Designing a nanobody against a DUF2188 domain-containing protein from Bacillaceae

Target sequence: MPWDMKQYPSAFKQLEAPIKKKAIEIGNAMLDDGYKEHDAIPIAISQAKSWYEDTPKKDIEQFYKHGQMKPSKNREKQSSPTLNERNQLVKERTDGWAVQAEGAQKPSHVYKTKKEAVQRAKEIAKNKGTDVKVQ

Starting nanobody, numbered sequentially along the chain: EVQLLESGGGLVQPGGSLRLSCAASGFTFSSYFTSWVRQAPGKGPEWVSGIGGKSGDAYYAASVKGRFTISRDNSKNTLYLQMNSLRAEDTAVYYCARFLFYGGRYRFDPRGQGTLVTVSS

The predicted pose of the binder on its target:
Amino acid sequence: MPWDMKQYPSAFKQLEAPIKKKAIEIGNAMLDDGYKEHDAIPIAISQAKSWYEDTPKKDIEQFYKHGQMKPSKNREKQSSPTLNERNQLVKERTDGWAVQAEGAQKPSHVYKTKKEAVQRAKEIAKNKGTDVKVQ
Amino acid sequence: EVQLLESGGGLVQPGGSLRLSCAASGFTFSSYFTSWVRQAPGKGPEWVSGIGGKSGDAYYAASVKGRFTISRDNSKNTLYLQMNSLRAEDTAVYYCARFLFYGGRYRFDPRGQGTLVTVSS
């Protein structure tokens, strides 16, 4: 399943070697997270080219000689795009007071009291630099 | 600070059209692959379309290819999504997002609240 410099999508064939290696790294991370190949390929190419343009030559050479193209065995997988850095909502529900990111489908936690929920939401928002909205 | 502000959503009948906009600020817009990601009720996020910052090459999920057109105007820091031939399954909140890759991990980075598209008769 994971791509490498010997087995990669034909779309990568014409890429310069450092760009190709980086595209493989990015693509493998996306495939490990459950993306389909046809969706991952265009993103990997575009981002590898941007990395090549924006990265100092010495660091490009270090990645080409020593960089890994496969996801870390010990890192947590992402199953879908992350909706990061959104405001926190505090909502009354039949089972208590929910704390959840704005636009999320389910709460991160439900508390018995409004005070507990607001305190937790403030902690999350402070850490992310966002706001709390009480509903 | 990085901002991505979506607009243009609404209620539309099947077969109809909408054009979404995303106003970007706080970063070099032309340097980033930028995408539309949608989240239907009760489902996880789904990548819809993306466009290269420098190349301008456009890419589409199979479910929308031929119906949606992504574009960008780097002079106005704006990303667009023209949606034609809309279907009930296109109903979702649409976010624009940068693609970020650090330390062997990727993420799409939406910063706005999204814009709701509802396709219903």

Every structure and outcome below is a computed prediction, and none has been measured in the laboratory.

1. Problem: The starting nanobody is the first working design. How does F33L+F99D+G104T, in CDR1 and CDR3, compare? Solution: It ranks lower and is set aside. The binder's F33 and F99 originally share target I43 and Q47, with F99 also covering I26 and M30, while G104 only grazes the surface. The variant cannot be placed reliably, but shrinking one side chain and putting a charge among hydrophobic groups are plausible costs.

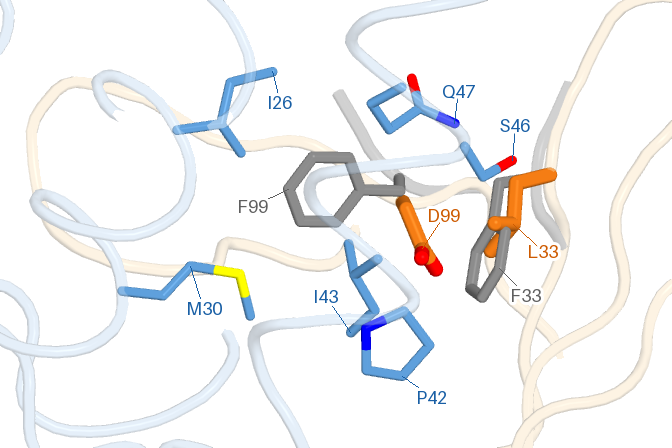
F33L+F99D laid onto the earlier pose near target I26, M30, I43 and Q47, with old side chains gray, new ones orange and target residues blue. Here and below, any dashes link polar atoms that lie close in one sampled model; some don't hold up in repeat predictions, and the text doesn't count them.

2. Problem: What does Y106F, which removes a hydroxyl from CDR3, do? Solution: The ranking is essentially unchanged, and the working design stays. Either ring lies against target A29, M30, D33 and Y35. The pose shifts and the hydrogen bond to D33 disappears, suggesting that this bond adds little overall.

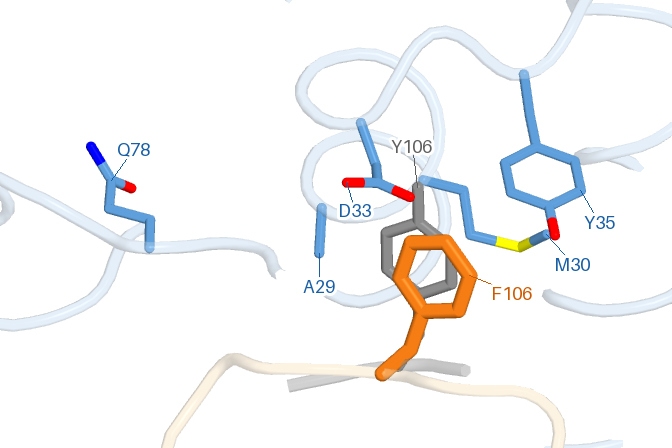
Y106F beside target A29, M30, D33 and Y35.

3. Problem: How does G52N+R105H+P110G, spanning CDR2 and CDR3, fare? Solution: It is a predicted gain and becomes the working design. In a shifted pose, binder N52 hydrogen-bonds to target S46 and S50, where glycine only brushed S46. Binder H105 rests against target R75, while G110 gives up proline's contact with target L83. The new hydrogen bonds are an attractive explanation, but no replacement is tested alone.

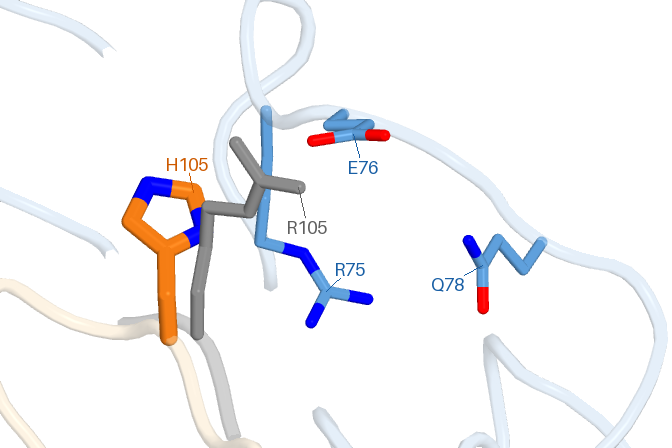
R105H with target R75, E76 and Q78.

4. Problem: N52Y+R107Y adds a tyrosine each to CDR2 and CDR3. What follows? Solution: The variant is expected to be a weaker binder. Its Y52 trades the bonds to target S46 and S50 for one to D54, and its Y107 leaves target K128 for S108, H109 and V110. Meanwhile binder F33, W47 and F108 lose target I43, D39 and Y35, respectively, so the new rings may be accommodated at the expense of existing packing.

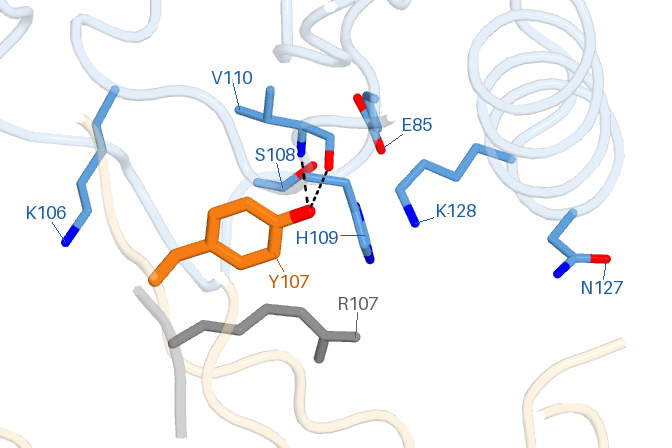
R107Y with target S108, H109, V110 and K128.

5. Problem: What is the effect of F108M in CDR3? Solution: A large predicted loss results. Binder F108 sits against target M30 and Y35, and with methionine no dependable pose emerges. Both side chains are hydrophobic, so the flat, rigid shape of the ring probably matters.

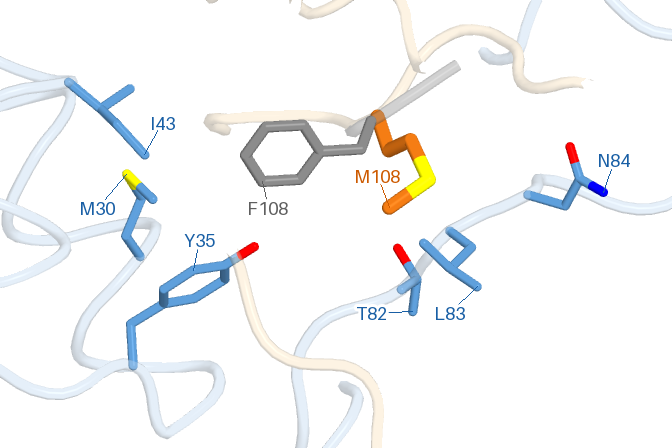
F108M laid onto the earlier pose near target M30, Y35 and N84.

6. Problem: How does adding a hydroxyl to CDR3 through F101Y turn out? Solution: It is computed to be unfavorable. The ring still meets target E25 and I26 and adds a hydrogen bond to E25. As the pose shifts, binder F108 gains target P81 and a backbone hydrogen bond with T82 but leaves M30. That lost hydrophobic contact may outweigh the additions.

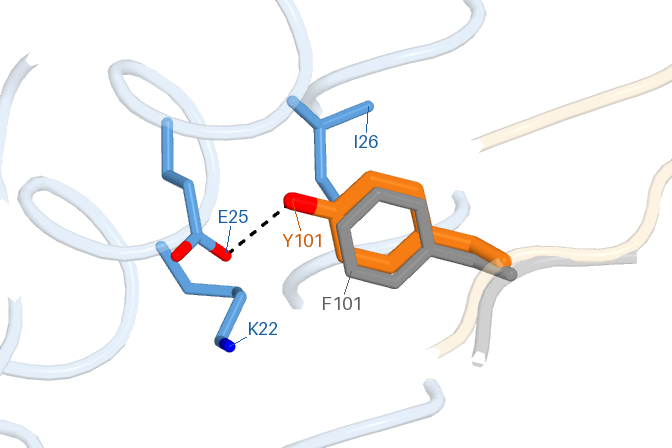
F101Y near target K22, E25 and I26, with the old binder laid onto the new pose.

7. Problem: Where does F99N+R107K+F108N, all in CDR3, rank? Solution: It ranks below the working design. The nanobody adopts a different pose, with N99 lacking phenylalanine's contacts to target I26, M30, I43 and Q47. Binder K107 loses target K128, and binder N108 hydrogen-bonds to target D33 instead of covering M30 and Y35. Small amides probably suit this hydrophobic patch poorly, though the effects cannot be separated.

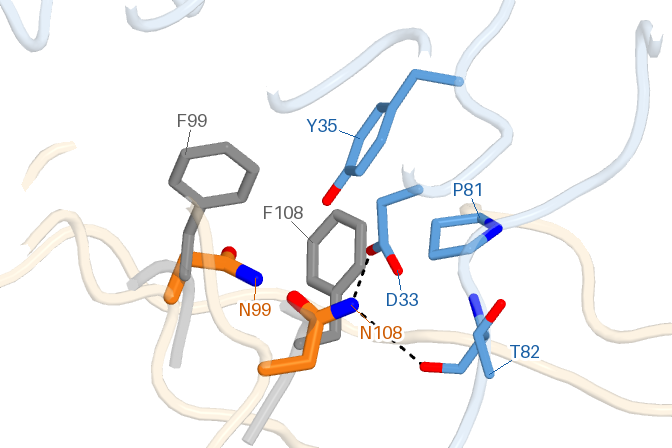
F99N+F108N near target D33, Y35, P81 and T82, with the old binder laid onto the new pose.

8. Problem: F101W+Y106I enlarges one CDR3 ring and removes another. What is the result? Solution: The pair is inferior by the score. Binder W101 adds target A29, while I106 keeps target M30 but exchanges A29, D33 and Y35 for I26 and Q47. Binder F99 loses target I26 and binder F108 loses target M30, which suggests that the new side chains displace their neighbors.

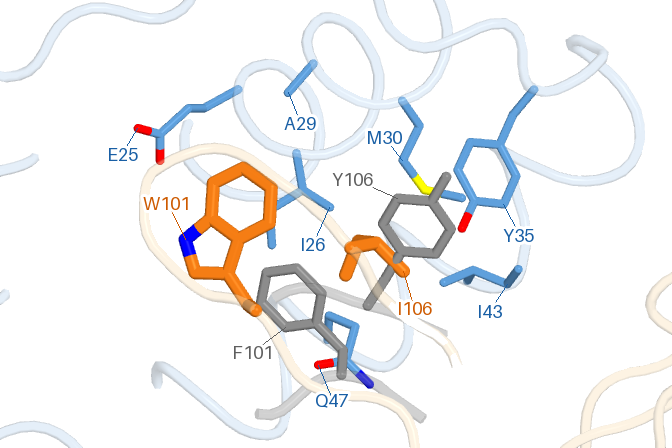
F101W+Y106I among target E25, I26, A29, M30 and Q47.

9. Problem: What does Y59D in CDR2 do? Solution: This variant is expected to be a much weaker binder. Tyrosine leans on target P42 and S46, whereas aspartate yields no trustworthy pose. A short, charged group is probably a poor cover for proline's nonpolar ring.

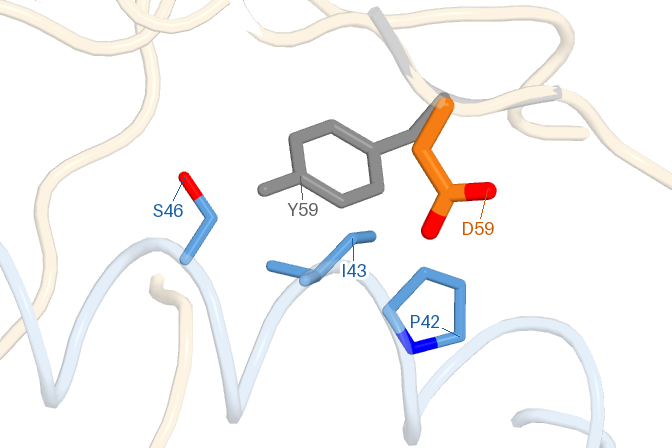
Y59D laid onto the earlier pose beside target P42, I43 and S46.

10. Problem: How does F101I, a branched aliphatic replacement in CDR3, compare? Solution: It ranks lower. In a shifted pose, isoleucine retains target I26 and reaches Q47 but loses E25. Together with the tyrosine result, this suggests that the site prefers a plain phenyl ring.

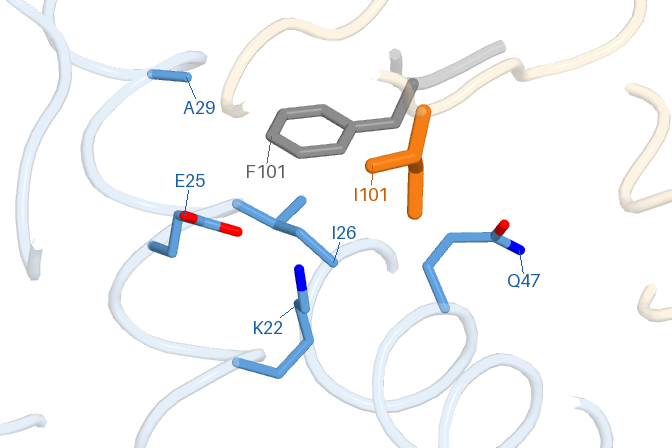
F101I with target E25, I26 and Q47.

11. Problem: F99Y gives another CDR3 ring a hydroxyl. How does it fare? Solution: It is computed to be strongly unfavorable. Binder F99 nestles among target I26, M30, I43 and Q47, and the variant has no reliable placement. This largely nonpolar site may offer a hydroxyl neither room nor a well-placed partner.

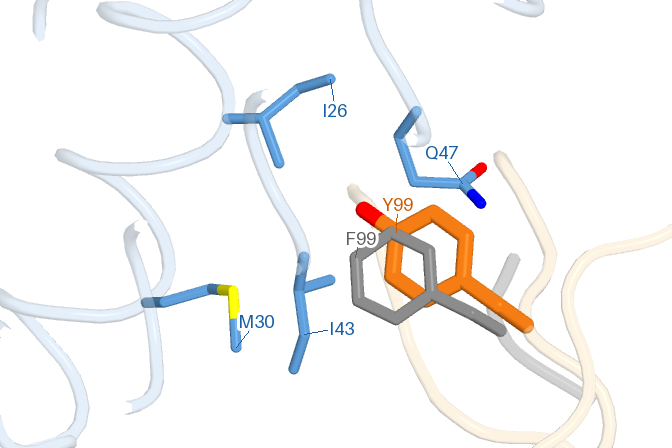
F99Y laid onto the earlier pose among target I26, M30, I43 and Q47.

12. Problem: What does Y106F do in a working design carrying G52N+R105H+P110G? Solution: Here it ranks higher and is carried forward. The ring again keeps target A29, M30, D33 and Y35 without the hydrogen bond, and this time the shift brings binder F101 onto target A29. That extra packing may explain the difference from variant 2, since a replacement's value can depend on the surrounding sequence.

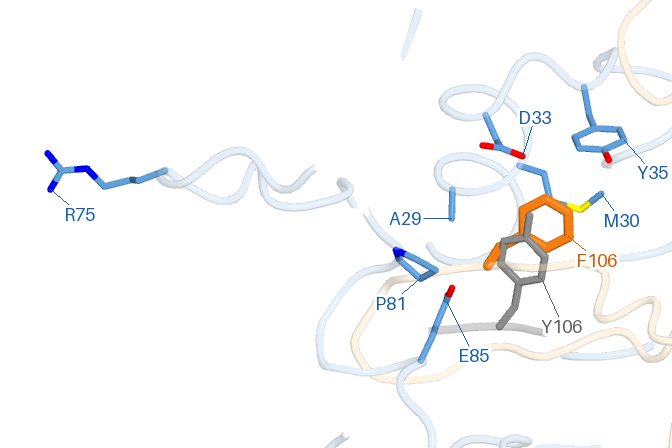
Y106F with target A29, M30, D33, Y35 and R75.

13. Problem: What comes of Y59A+R98V+F99H, across CDR2 and CDR3? Solution: The predicted loss is large. Binder Y59 covers target P42 and S46, binder F99 occupies the hydrophobic patch, and R98 has no lasting target contact. With no credible pose for the variant, the cause is uncertain, though removing one ring and making the other polar could both hurt.

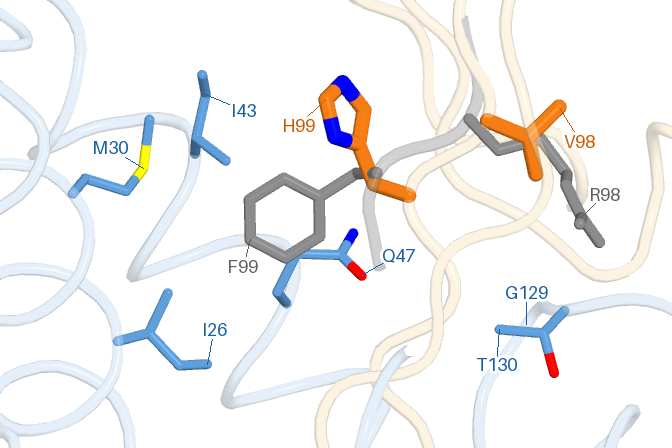
R98V+F99H laid onto the earlier pose near target I26, M30, I43 and Q47.

14. Problem: Y59L+H105R changes CDR2 and restores the original CDR3 arginine. How does it rank? Solution: It is superior by the score and becomes the working design. Binder L59 keeps target P42 and exchanges S46 for I43, a plausible hydrophobic match. Binder R105 settles against target S72, although it also approaches the like charge of target R75. Either replacement could be responsible.

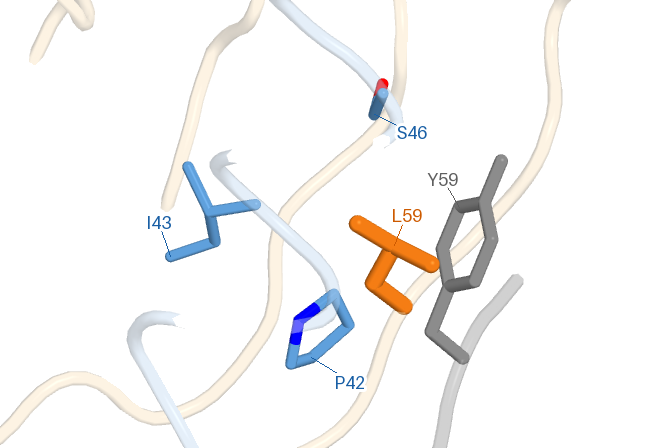
Y59L beside target P42, I43 and S46.

15. Problem: How does L59V+G103T+R107N, in CDR2 and CDR3, compare? Solution: It ranks far lower. The binder's shorter V59 reaches target P42 but not I43, while its positions 103 and 107 make little contact before or after. The pose also shifts, separating framework V37 and P45 from target L83 and breaking the salt bridge between binder E46 and target K36. The cost may therefore extend beyond the replaced sites.

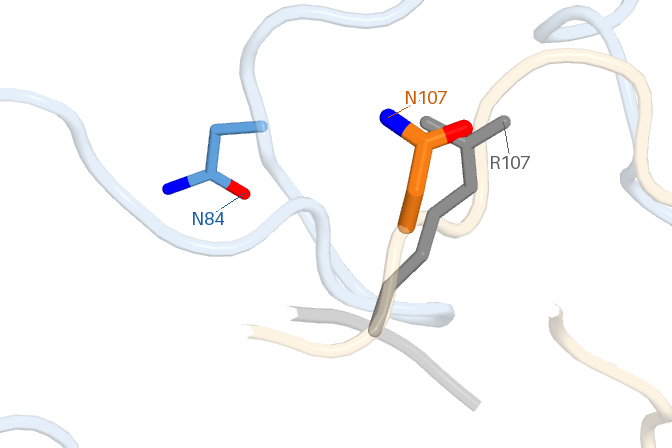
R107N with target N84.

16. Problem: What happens with F99L, which keeps this CDR3 position hydrophobic? Solution: A weaker binder is expected. Leucine retains only target Q47, losing I26, M30 and I43, and binder F33, W47 and F101 also shed contacts. New salt bridges from binder R105 to target D32 and D33 apparently do not compensate for the missing ring.

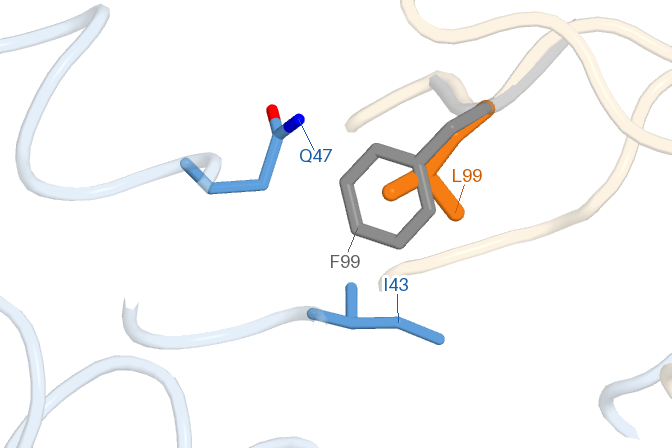
F99L near target I43 and Q47, with the old binder laid onto the new pose.

17. Problem: F106K puts a positive charge in CDR3. What is the outcome? Solution: The variant is far inferior by the score. Lysine might seem a partner for target D33, but it makes no stable contact, abandoning A29, M30, D33 and Y35. Binder R105 pairs with D33 instead, and the framework loses contacts with target P81 and L83. Ring packing appears more useful than charge at this position.

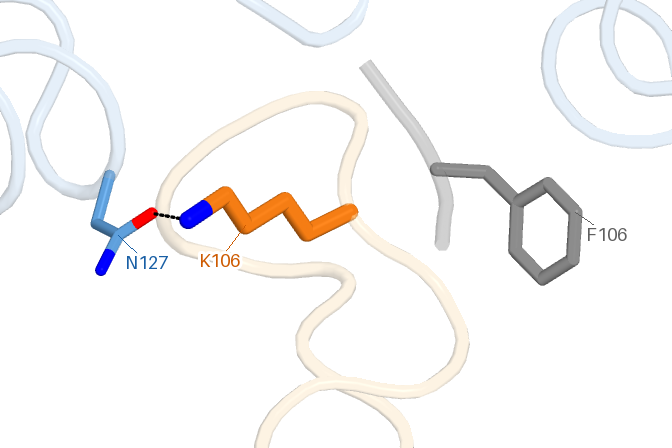
F106K with target N127, the old binder laid onto the new pose.

18. Problem: What does N52G+L59Y, returning CDR2 to its starting sequence, do? Solution: It brings a large predicted loss, so the working design stands. Binder G52 cannot make the side-chain hydrogen bonds to target S46 and S50, and Y59 lies on target S46 and K49 instead of P42 and I43. Framework contacts with target L83 and K36 also go. This supports N52 and L59 as a pair without apportioning credit.

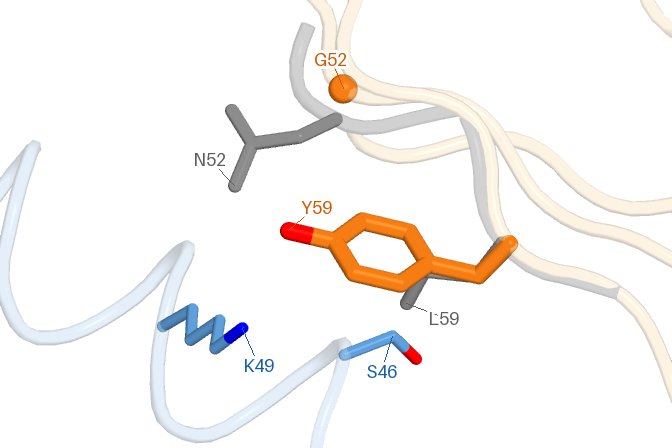
N52G+L59Y near target S46 and K49, with the old binder laid onto the new pose.

The best design is variant 14, which differs from the start by G52N+Y59L+Y106F+P110G. It ranks far higher than the starting nanobody, and its interface is predicted with moderate confidence.

Final sequence: EVQLLESGGGLVQPGGSLRLSCAASGFTFSSYFTSWVRQAPGKGPEWVSGINGKSGDALYAASVKGRFTISRDNSKNTLYLQMNSLRAEDTAVYYCARFLFYGGRFRFDGRGQGTLVTVSS

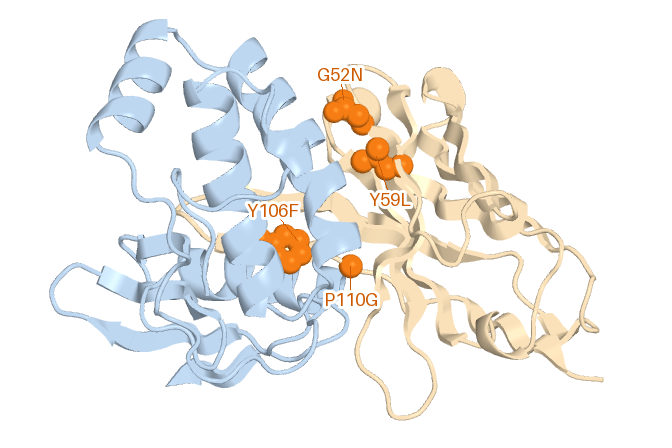
The whole final complex, with the target pale blue, the binder pale orange and side chains that differ from the start as orange spheres.

Against this target, the predictions favor four phenylalanines in the binder's CDR3: F99 on target I26, M30, I43 and Q47; F101 on target E25, I26 and A29; F106 on target A29, M30, D33 and Y35; and F108 on target M30 and Y35. In CDR2 they favor a compact hydrogen-bonding residue, N52, facing target S46 and S50, together with a hydrophobic L59 long enough to span target P42 and I43. Around these, binder F33 and W47 share target I43, framework V37, P45 and Y95 meet target L83, and binder E46 and K54 form salt bridges with target K36 and D54, respectively.

The predictions disfavor hydroxyls on the binder's rings at 99 and 101, aliphatic substitutes at 99, 101 and 108, aspartate at 59 and lysine at 106. They also weigh against gaining a hydrogen bond or salt bridge at the price of pulling these rings off the target's hydrophobic surface.